# Fitting a minibinder to a nuclear transport factor 2 family protein

How does a helical binder cover exposed aromatic rings when charged side chains and bare backbone lie all around them? That is the problem at this site on a nuclear transport factor 2 family protein from Acetobacteraceae. Rings favor a nonpolar cover, while polar groups that lose their water need new partners.

The target sequence: MAIDLPPPIAHFIETTNTGDTANFLNCFTADAFLADWGRNYQGKAGIARWNRSDNIGVHAYLVPLEVHMITTGYSVTIKVTGKGFNGVGTMKFQLQDNQIVGLIIE

The starting 80-residue binder: SMTPEELVALIERLLRLAAEIVDDPDFKDEEKRRQVAKLADRFEEVLADYERTGDSERLVFTRNPARSTLEMIEELARQQ

The two are predicted to dock like this:
């Protein structure tokens, strides 16, 4: 792997890129949060809604460009293509017990 | 680093160009029309929130997305 990602982040990217909704949701803890440009999604149900409206449901394809540690976890620079947002953004992942407990998209 | 005022101006420009695509009866790619309309709605929400609260936190998050979206819309306009 050209970029060394923690396993849950690598799995998040892989399941997004293959359209695997069930395994995508399994990347997250049951009470995880996701914030996308200030829109908040709580728990697997909220994250499933986001996944339909802005991720797998709009055929997002994610290419990680950079990763570095931050105080709260990991910051990943991602190139996104698909039928929704196209461009480069930042995903900040908070991890616990090899799962995602928080994801902030900027 | 872009100021909030500069970012508002950038987003206002992208919304004007988006409206030209969305409202153009000669634009044939309906999937791209819908994509542009959905993106415009997200940026309108960000601007409305900033105007209502004066809090630039959400607005600042959109710096890179706004540049990327403007580039996409400009490319679509050139293809027209």
């Amino acid at each position: 792997m050209a970029i060394d990602l923690p396993p849950p982040i690598a799995h998040f990217i892989e399941t997004t890129n293959t359209g695997d909704t069930a395994n995508f949701l399994n990347c997250f803890t049951a009470d995880a949060f996701l914030a996308d440009w200030g829109r908040n999604y709580q728990g697997k149900a909220g994250i499933a809604r986001w996944n339909r409206s802005d991720n797998i449901g709009v055929h997002a394809y994610l290419v990680p460009l950079e990763v570095h540690m931050i105080t709260t976890g990991y910051s990943v620079t991602i190139k996104v293509t698909g039928k929704g947002f196209n461009g480069v953004g930042t995903m900040k992942f908070q991890l616990q017990d090899n799962q995602i407990v928080g994801l902030i998209i900027e | 680093s872009m100021t909030p005022e500069e970012l508002v101006a950038l987003i206002e420009r992208l919304l004007r160009l988006a409206a030209e695509i969305v409202d153009d009866p000669d634009f044939k790619d309906e999937e791209k029309r819908r994509q542009v309309a959905k993106l415009a709605d997200r940026f309108e929400e960000v601007l409305a929130d900033y105007e209502r609260t004066g809090d630039s936190e959400r607005l600042v998050f959109t710096r890179n997305p706004a540049r990327s979206t403007l580039e996409m819309i400009e490319e679509l306009a050139r293809q027209q």

Every structure and binding outcome here is a prediction, with no measured affinity behind it. Each mutant is built on the best design so far, called the reference, and compared with it. All mutations are in the binder, whose helices 2 and 3 face the target.

## The lysine loop and the aspartates

What happens if we change glutamate 31 to arginine, phenylalanine 43 to leucine and glutamate 45 to serine? The glutamates form salt bridges with target Lys83 and Arg39, respectively, and the ring lies against target Trp37. Predicted binding is far weaker. No reliable pose emerges, and the loss cannot be assigned to any one mutation.

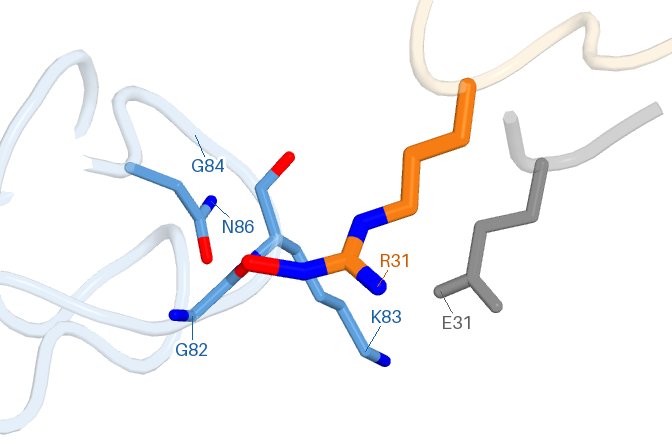
Glutamate 31 to arginine near target Lys83 and Gly84, with the old side chain gray, the new one orange and target residues blue. Dashes in these pictures mark polar contacts in a single prediction; a bond that most other predictions lack is treated as absent in the text.

How about arginine 42 to alanine, glutamate 45 to tryptophan and asparagine 64 to serine? Arg42 pairs with target Asp36 and Asp54 beside Trp37, Glu45 pairs with target Arg39, and Asn64 grazes target Val88. This mutant ranks far lower. Its placement is uncertain, and the missing salt bridges are a plausible cause.

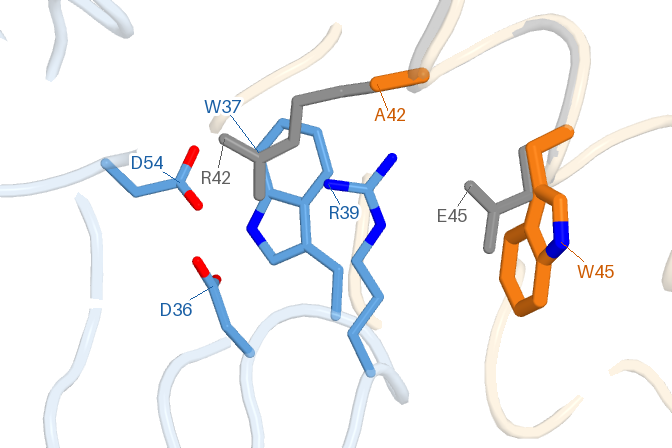
Arginine 42 to alanine and glutamate 45 to tryptophan, overlaid on the reference pose near target Asp36, Arg39 and Asp54.

What does proline 65 to arginine do alone? The proline, in helix 3, nestles against target Trp37, Phe85 and Glu106. The mutation is predicted to be very damaging. With no dependable complex to inspect, we can only suspect that these particular surroundings accommodate the long side chain poorly.

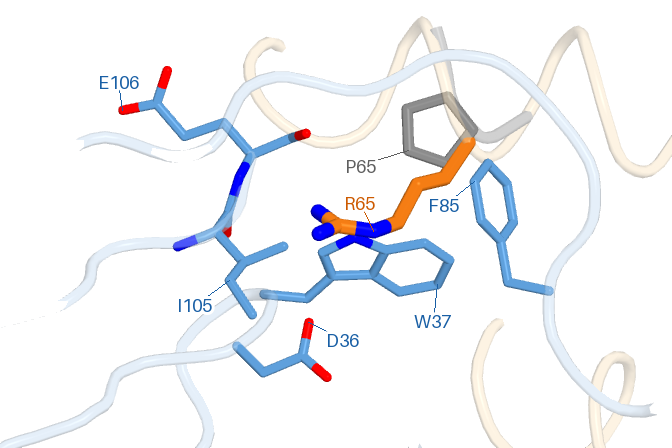
Proline 65 to arginine, overlaid on the reference pose near target Asp36, Trp37, Phe85 and Glu106.

And glutamate 31 to arginine by itself, at the position that pairs with target Lys83? The result is a large predicted loss. The binder finds no convincing placement, probably because attraction to the lysine becomes repulsion between positive charges.

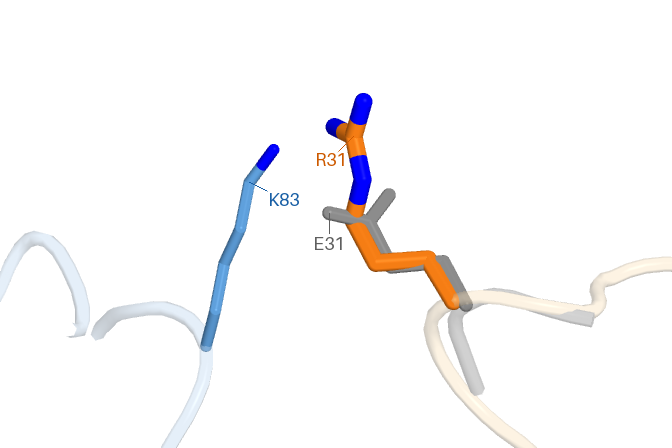
Glutamate 31 to arginine, overlaid on the reference pose beside target Lys83.

What if we combine lysine 28 to arginine, glutamate 31 to glutamine and proline 65 to alanine? Lys28 sits in a loop without lasting target contact, Glu31 holds target Lys83, and Pro65 meets the target's rings. The mutant ranks lower. Its pose is unresolved; glutamine cannot form the salt bridge and alanine offers less surface, so either may contribute.

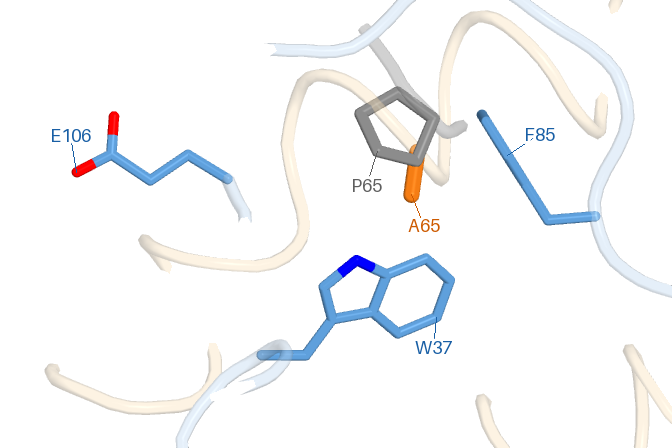
Proline 65 to alanine near target Trp37, Phe85 and Glu106.

Where does arginine 42 to alanine lead when paired with asparagine 64 to glycine? These positions reach the target's aspartates and brush its Val88, respectively. Predicted binding is much weaker. No pose is trustworthy. Losing Arg42 is a likely cause, although glycine could also loosen helix 3.

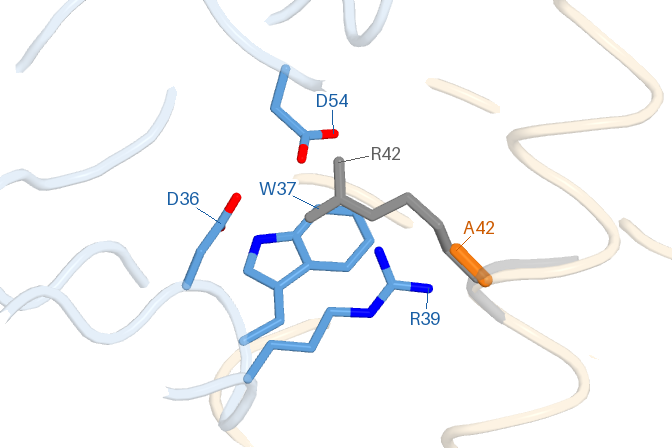
Arginine 42 to alanine, overlaid on the reference pose near target Asp36, Trp37 and Asp54.

## Around the aromatic rings

What follows from phenylalanine 43 to lysine, where the binder's ring rests against target Trp37? The predicted loss is large. No clear binding mode remains, which suggests that a flexible, charged chain is a poor substitute for this broad nonpolar surface.

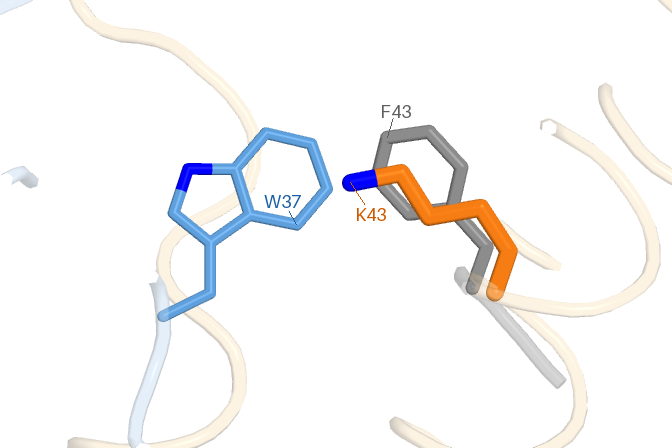
Phenylalanine 43 to lysine, overlaid on the reference pose beside target Trp37.

How does the binder respond to glutamine 35 to glutamate, leucine 39 to serine, proline 65 to tyrosine and serine 68 to leucine? Gln35 hydrogen-bonds to the backbone of target Gly82 and Gly84, and the other three touch target Phe85. The mutant ranks far lower. Its docking is uncertain. Glutamate cannot donate hydrogen bonds as glutamine does, but the reshaped cover over target Phe85 could matter as much.

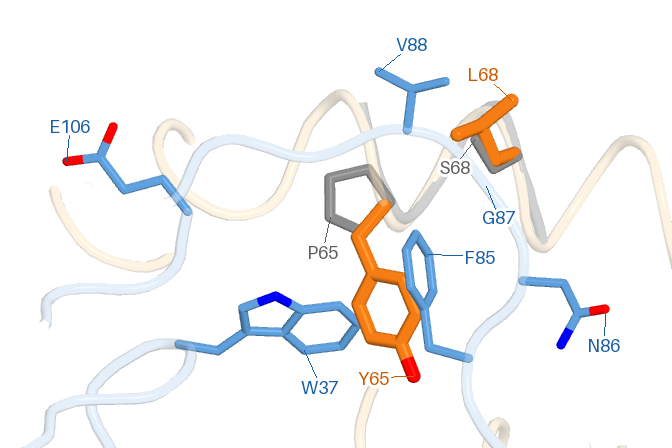
Proline 65 to tyrosine and serine 68 to leucine, overlaid on the reference pose near target Trp37, Phe85 and Val88.

What about arginine 42 to histidine with phenylalanine 43 to tryptophan? Both original residues touch target Trp37, and Arg42 also bridges to the target's aspartates. The pair is predicted to be highly damaging. No firm pose results; histidine is shorter and mostly neutral, and tryptophan may crowd its neighbors.

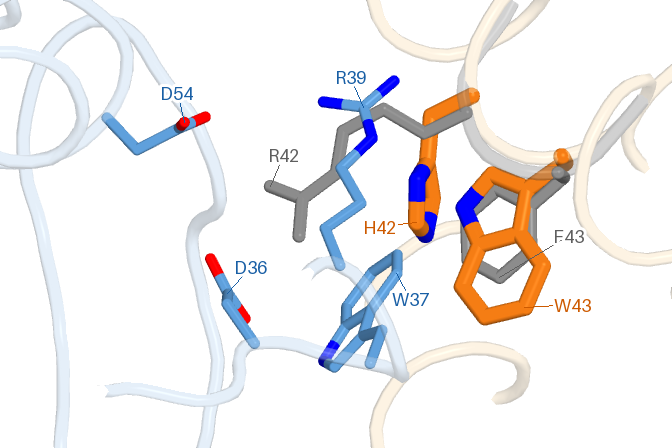
Arginine 42 to histidine and phenylalanine 43 to tryptophan, overlaid on the reference pose near target Asp36, Trp37 and Asp54.

How do arginine 42 to lysine, glutamate 45 to lysine, arginine 58 to leucine and asparagine 64 to serine fare together? The first two positions make salt bridges, Arg58 hydrogen-bonds to the backbone of target Trp37, and Asn64 skims target Val88. Predicted binding is far weaker, so the starting design remains the reference. The complex is poorly defined. Lys45 may repel target Arg39, which leaves open whether lysine alone would serve at 42.

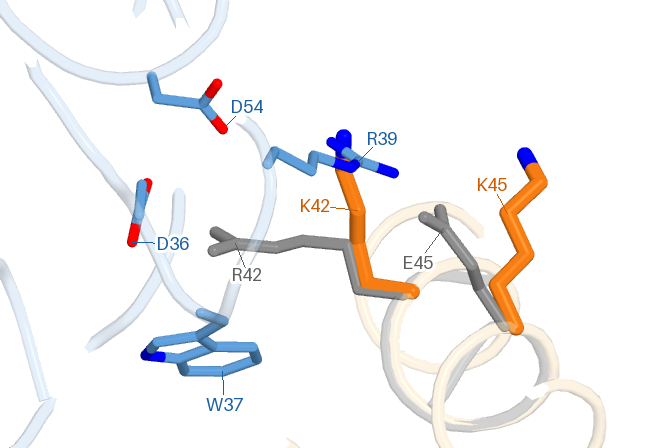
Arginine 42 to lysine and glutamate 45 to lysine, overlaid on the reference pose near target Asp36, Arg39 and Asp54.

## The edges of the interface

What comes of methionine 72 to phenylalanine, at a helix 3 position with no lasting target contact? This mutant ranks higher and becomes the reference. Phe72 lies against target Asn86, so the rigid ring probably extends the contact surface.

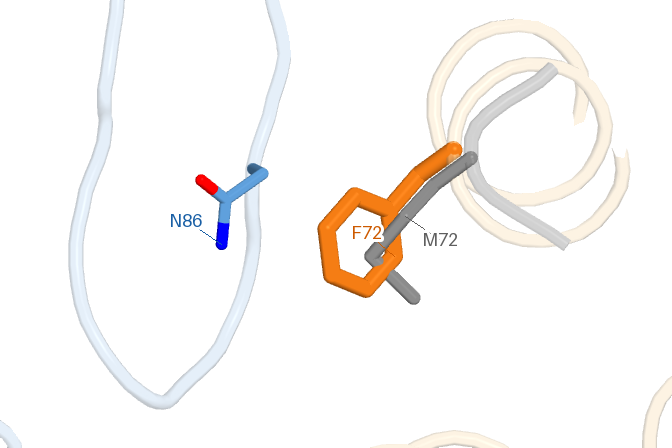
Methionine 72 to phenylalanine beside target Asn86.

And phenylalanine 61 to glutamine with glutamate 74 to glutamine? Phe61 now touches target Trp37 and Glu106, while Glu74 has no regular target partner. Predicted binding is stronger, and both mutations carry forward. Gln61 hydrogen-bonds to target Glu106, Gln74 stays clear, and Arg42 settles against target Arg39. An amide plausibly suits a carboxylate better than a ring does, though neither mutation is tested alone.

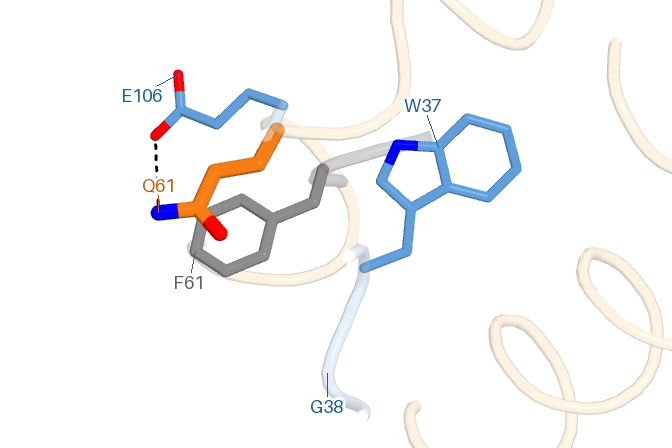
Phenylalanine 61 to glutamine near target Trp37, Gly38 and Glu106.

What is the effect of glutamate 31 to histidine, glutamine 35 to glycine and valine 46 to alanine? The first two residues engage the target's Lys83 loop, and Val46 just reaches target Trp37. The mutant ranks far lower and is set aside. It has no reliable pose, perhaps because the loop loses both its salt bridge and its hydrogen-bond partner.

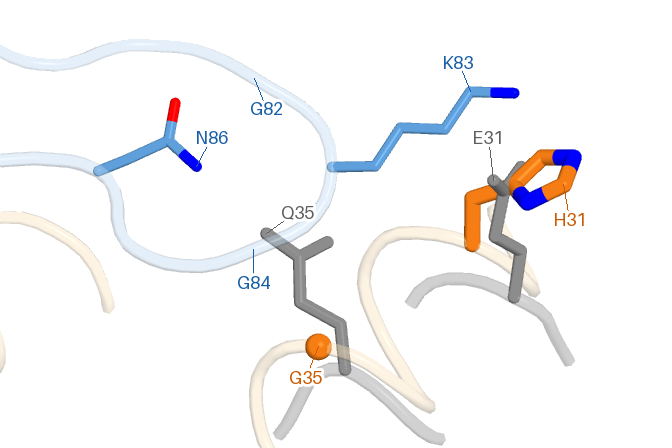
Glutamine 35 to glycine and glutamate 31 to histidine near target Gly82, Lys83 and Gly84.

## Helix 3 and the target's strands

What happens with serine 56 to valine, arginine 58 to tyrosine and proline 65 to arginine? Ser56 makes no steady contact, Arg58 leans on target Gly38, and Pro65 meets target Trp37, Phe85 and Glu106. The combination is predicted to be advantageous and becomes the reference. Arg65 keeps the proline's partners and adds a salt bridge to target Asp36. Val56 stays clear, Tyr58 only brushes target Gly38, and Gln61 loses its hydrogen bond. Since the same arginine was damaging in the starting design, its value seems to depend on its neighbors, possibly the changes at 58 and 61.

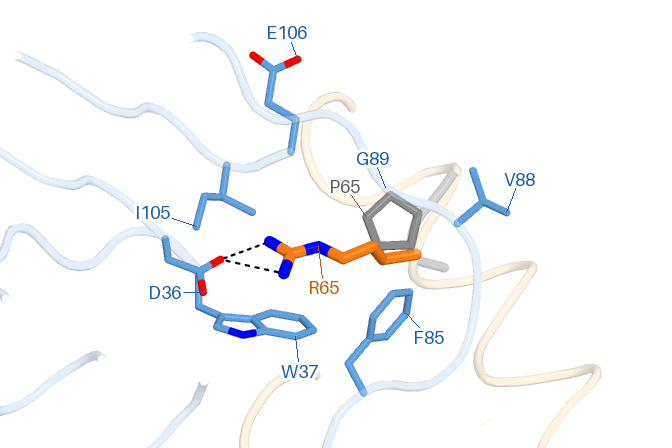
Proline 65 to arginine near target Asp36, Trp37, Phe85 and Glu106.

What does serine 68 to glutamine do? The serine now touches target Phe85 and Gly87 and hydrogen-bonds to the backbone of target Val88. Predicted binding is much weaker, and the serine stays. No credible pose is found; the longer side chain may fit poorly in this background.

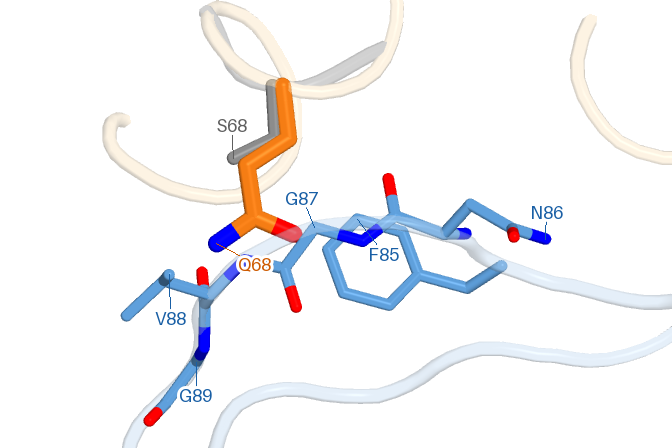
Serine 68 to glutamine, overlaid on the reference pose near target Phe85, Gly87 and Val88.

What if serine 68 to glutamine comes with threonine 3 to serine, lysine 38 to arginine and aspartate 49 to asparagine? Ser68 holds that same strand, Thr3 has no steady partner, Lys38 hydrogen-bonds to the backbone of target Ser53, and Asp49 pairs with target Arg39. We get a predicted gain, and all four are kept. Gln68 retains the serine's contacts and also lies against target Val88. Arg38 reaches target Val58 and the backbone of target Lys83, while Ser3 and Asn49 make no lasting contact. The accompanying mutations may shift the binder enough to admit glutamine, but the contacts do not establish this.

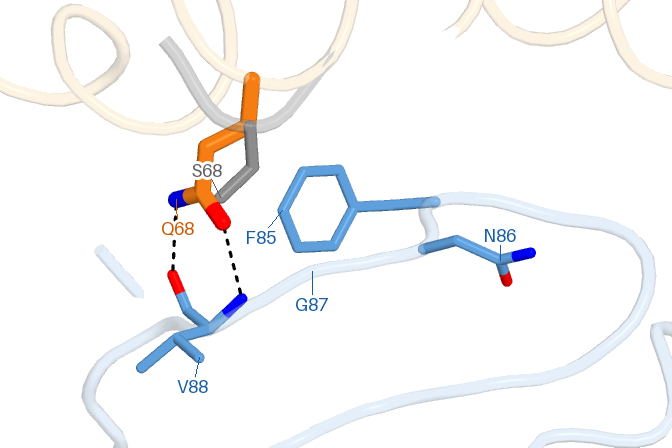
Serine 68 to glutamine near target Phe85, Gly87 and Val88.

How about valine 46 to alanine, glutamine 61 to threonine and arginine 65 to glutamate? Val46 and Gln61 lightly touch target Trp37 and Glu106, respectively; Arg65 pairs with target Asp36 and hydrogen-bonds to the backbone of target Ile105. This mutant ranks far lower and is dropped. Its placement is unresolved, and putting Glu65 near target Asp36 and Glu106 probably creates repulsion.

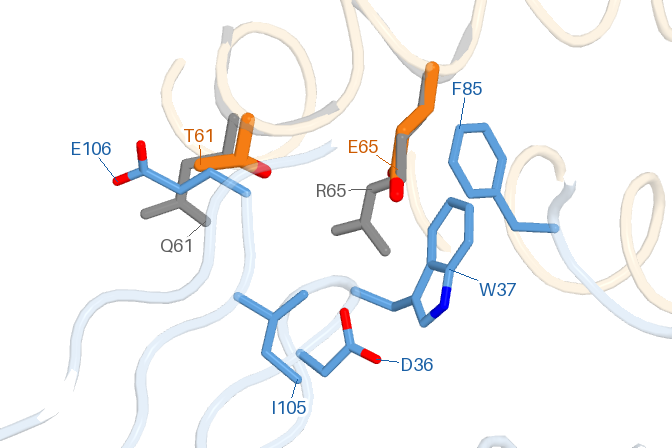
Arginine 65 to glutamate and glutamine 61 to threonine, overlaid on the reference pose near target Asp36, Ile105 and Glu106.

What results from glutamate 57 to arginine with threonine 62 to valine? Glu57 has no steady partner, and Thr62 rests against target Trp37. Predicted binding is stronger, and both mutations are kept. Val62 retains the contact, Val46 closes in on the same ring, and Arg57 stays clear. Replacing a hydroxyl with a methyl plausibly suits tryptophan, although the charge reversal could also contribute.

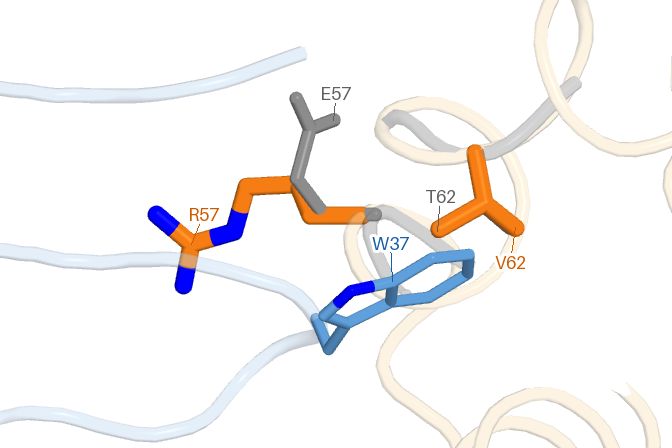
Threonine 62 to valine and glutamate 57 to arginine, with target Trp37.

## What the site asks of a binder

That mutant is the best overall, ranking far higher than the start, with a confidently predicted interface.

Its sequence: SMSPEELVALIERLLRLAAEIVDDPDFKDEEKRRQVARLADRFEEVLANYERTGDVRYLVQVRNRARQTLEFIQELARQQ

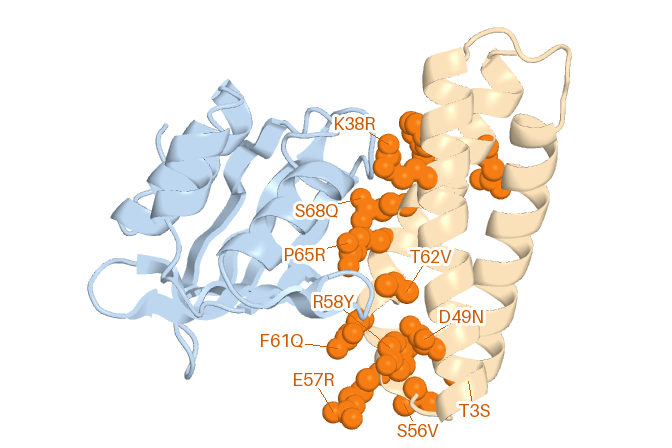
The final complex, with the target pale blue, the binder pale orange and side chains that differ from the start as orange spheres.

The predictions favor a nonpolar cover for the target's rings: binder Phe43, Val46 and Val62 against Trp37, and binder Leu39 against Phe85. Around this they favor complementary charges, with binder Glu31 facing target Lys83, binder Asp41 and Glu45 facing target Arg39, and binder Arg42 and Arg65 reaching target Asp54 and Asp36, respectively. Amides at binder positions 35 and 68 supply hydrogen bonds to the target's backbone. Phenylalanine at 72 gives a predicted gain on its own, though its contact does not persist in the final model.

The predictions argue against positive charge at 31 and lysine at 43 and, less directly, against giving up Arg42, Glu45 or Gln35 or placing an acid at 65. They favor arginine at 65 and glutamine at 68 only in combination with other mutations, so each needs to be judged in the design that will carry it.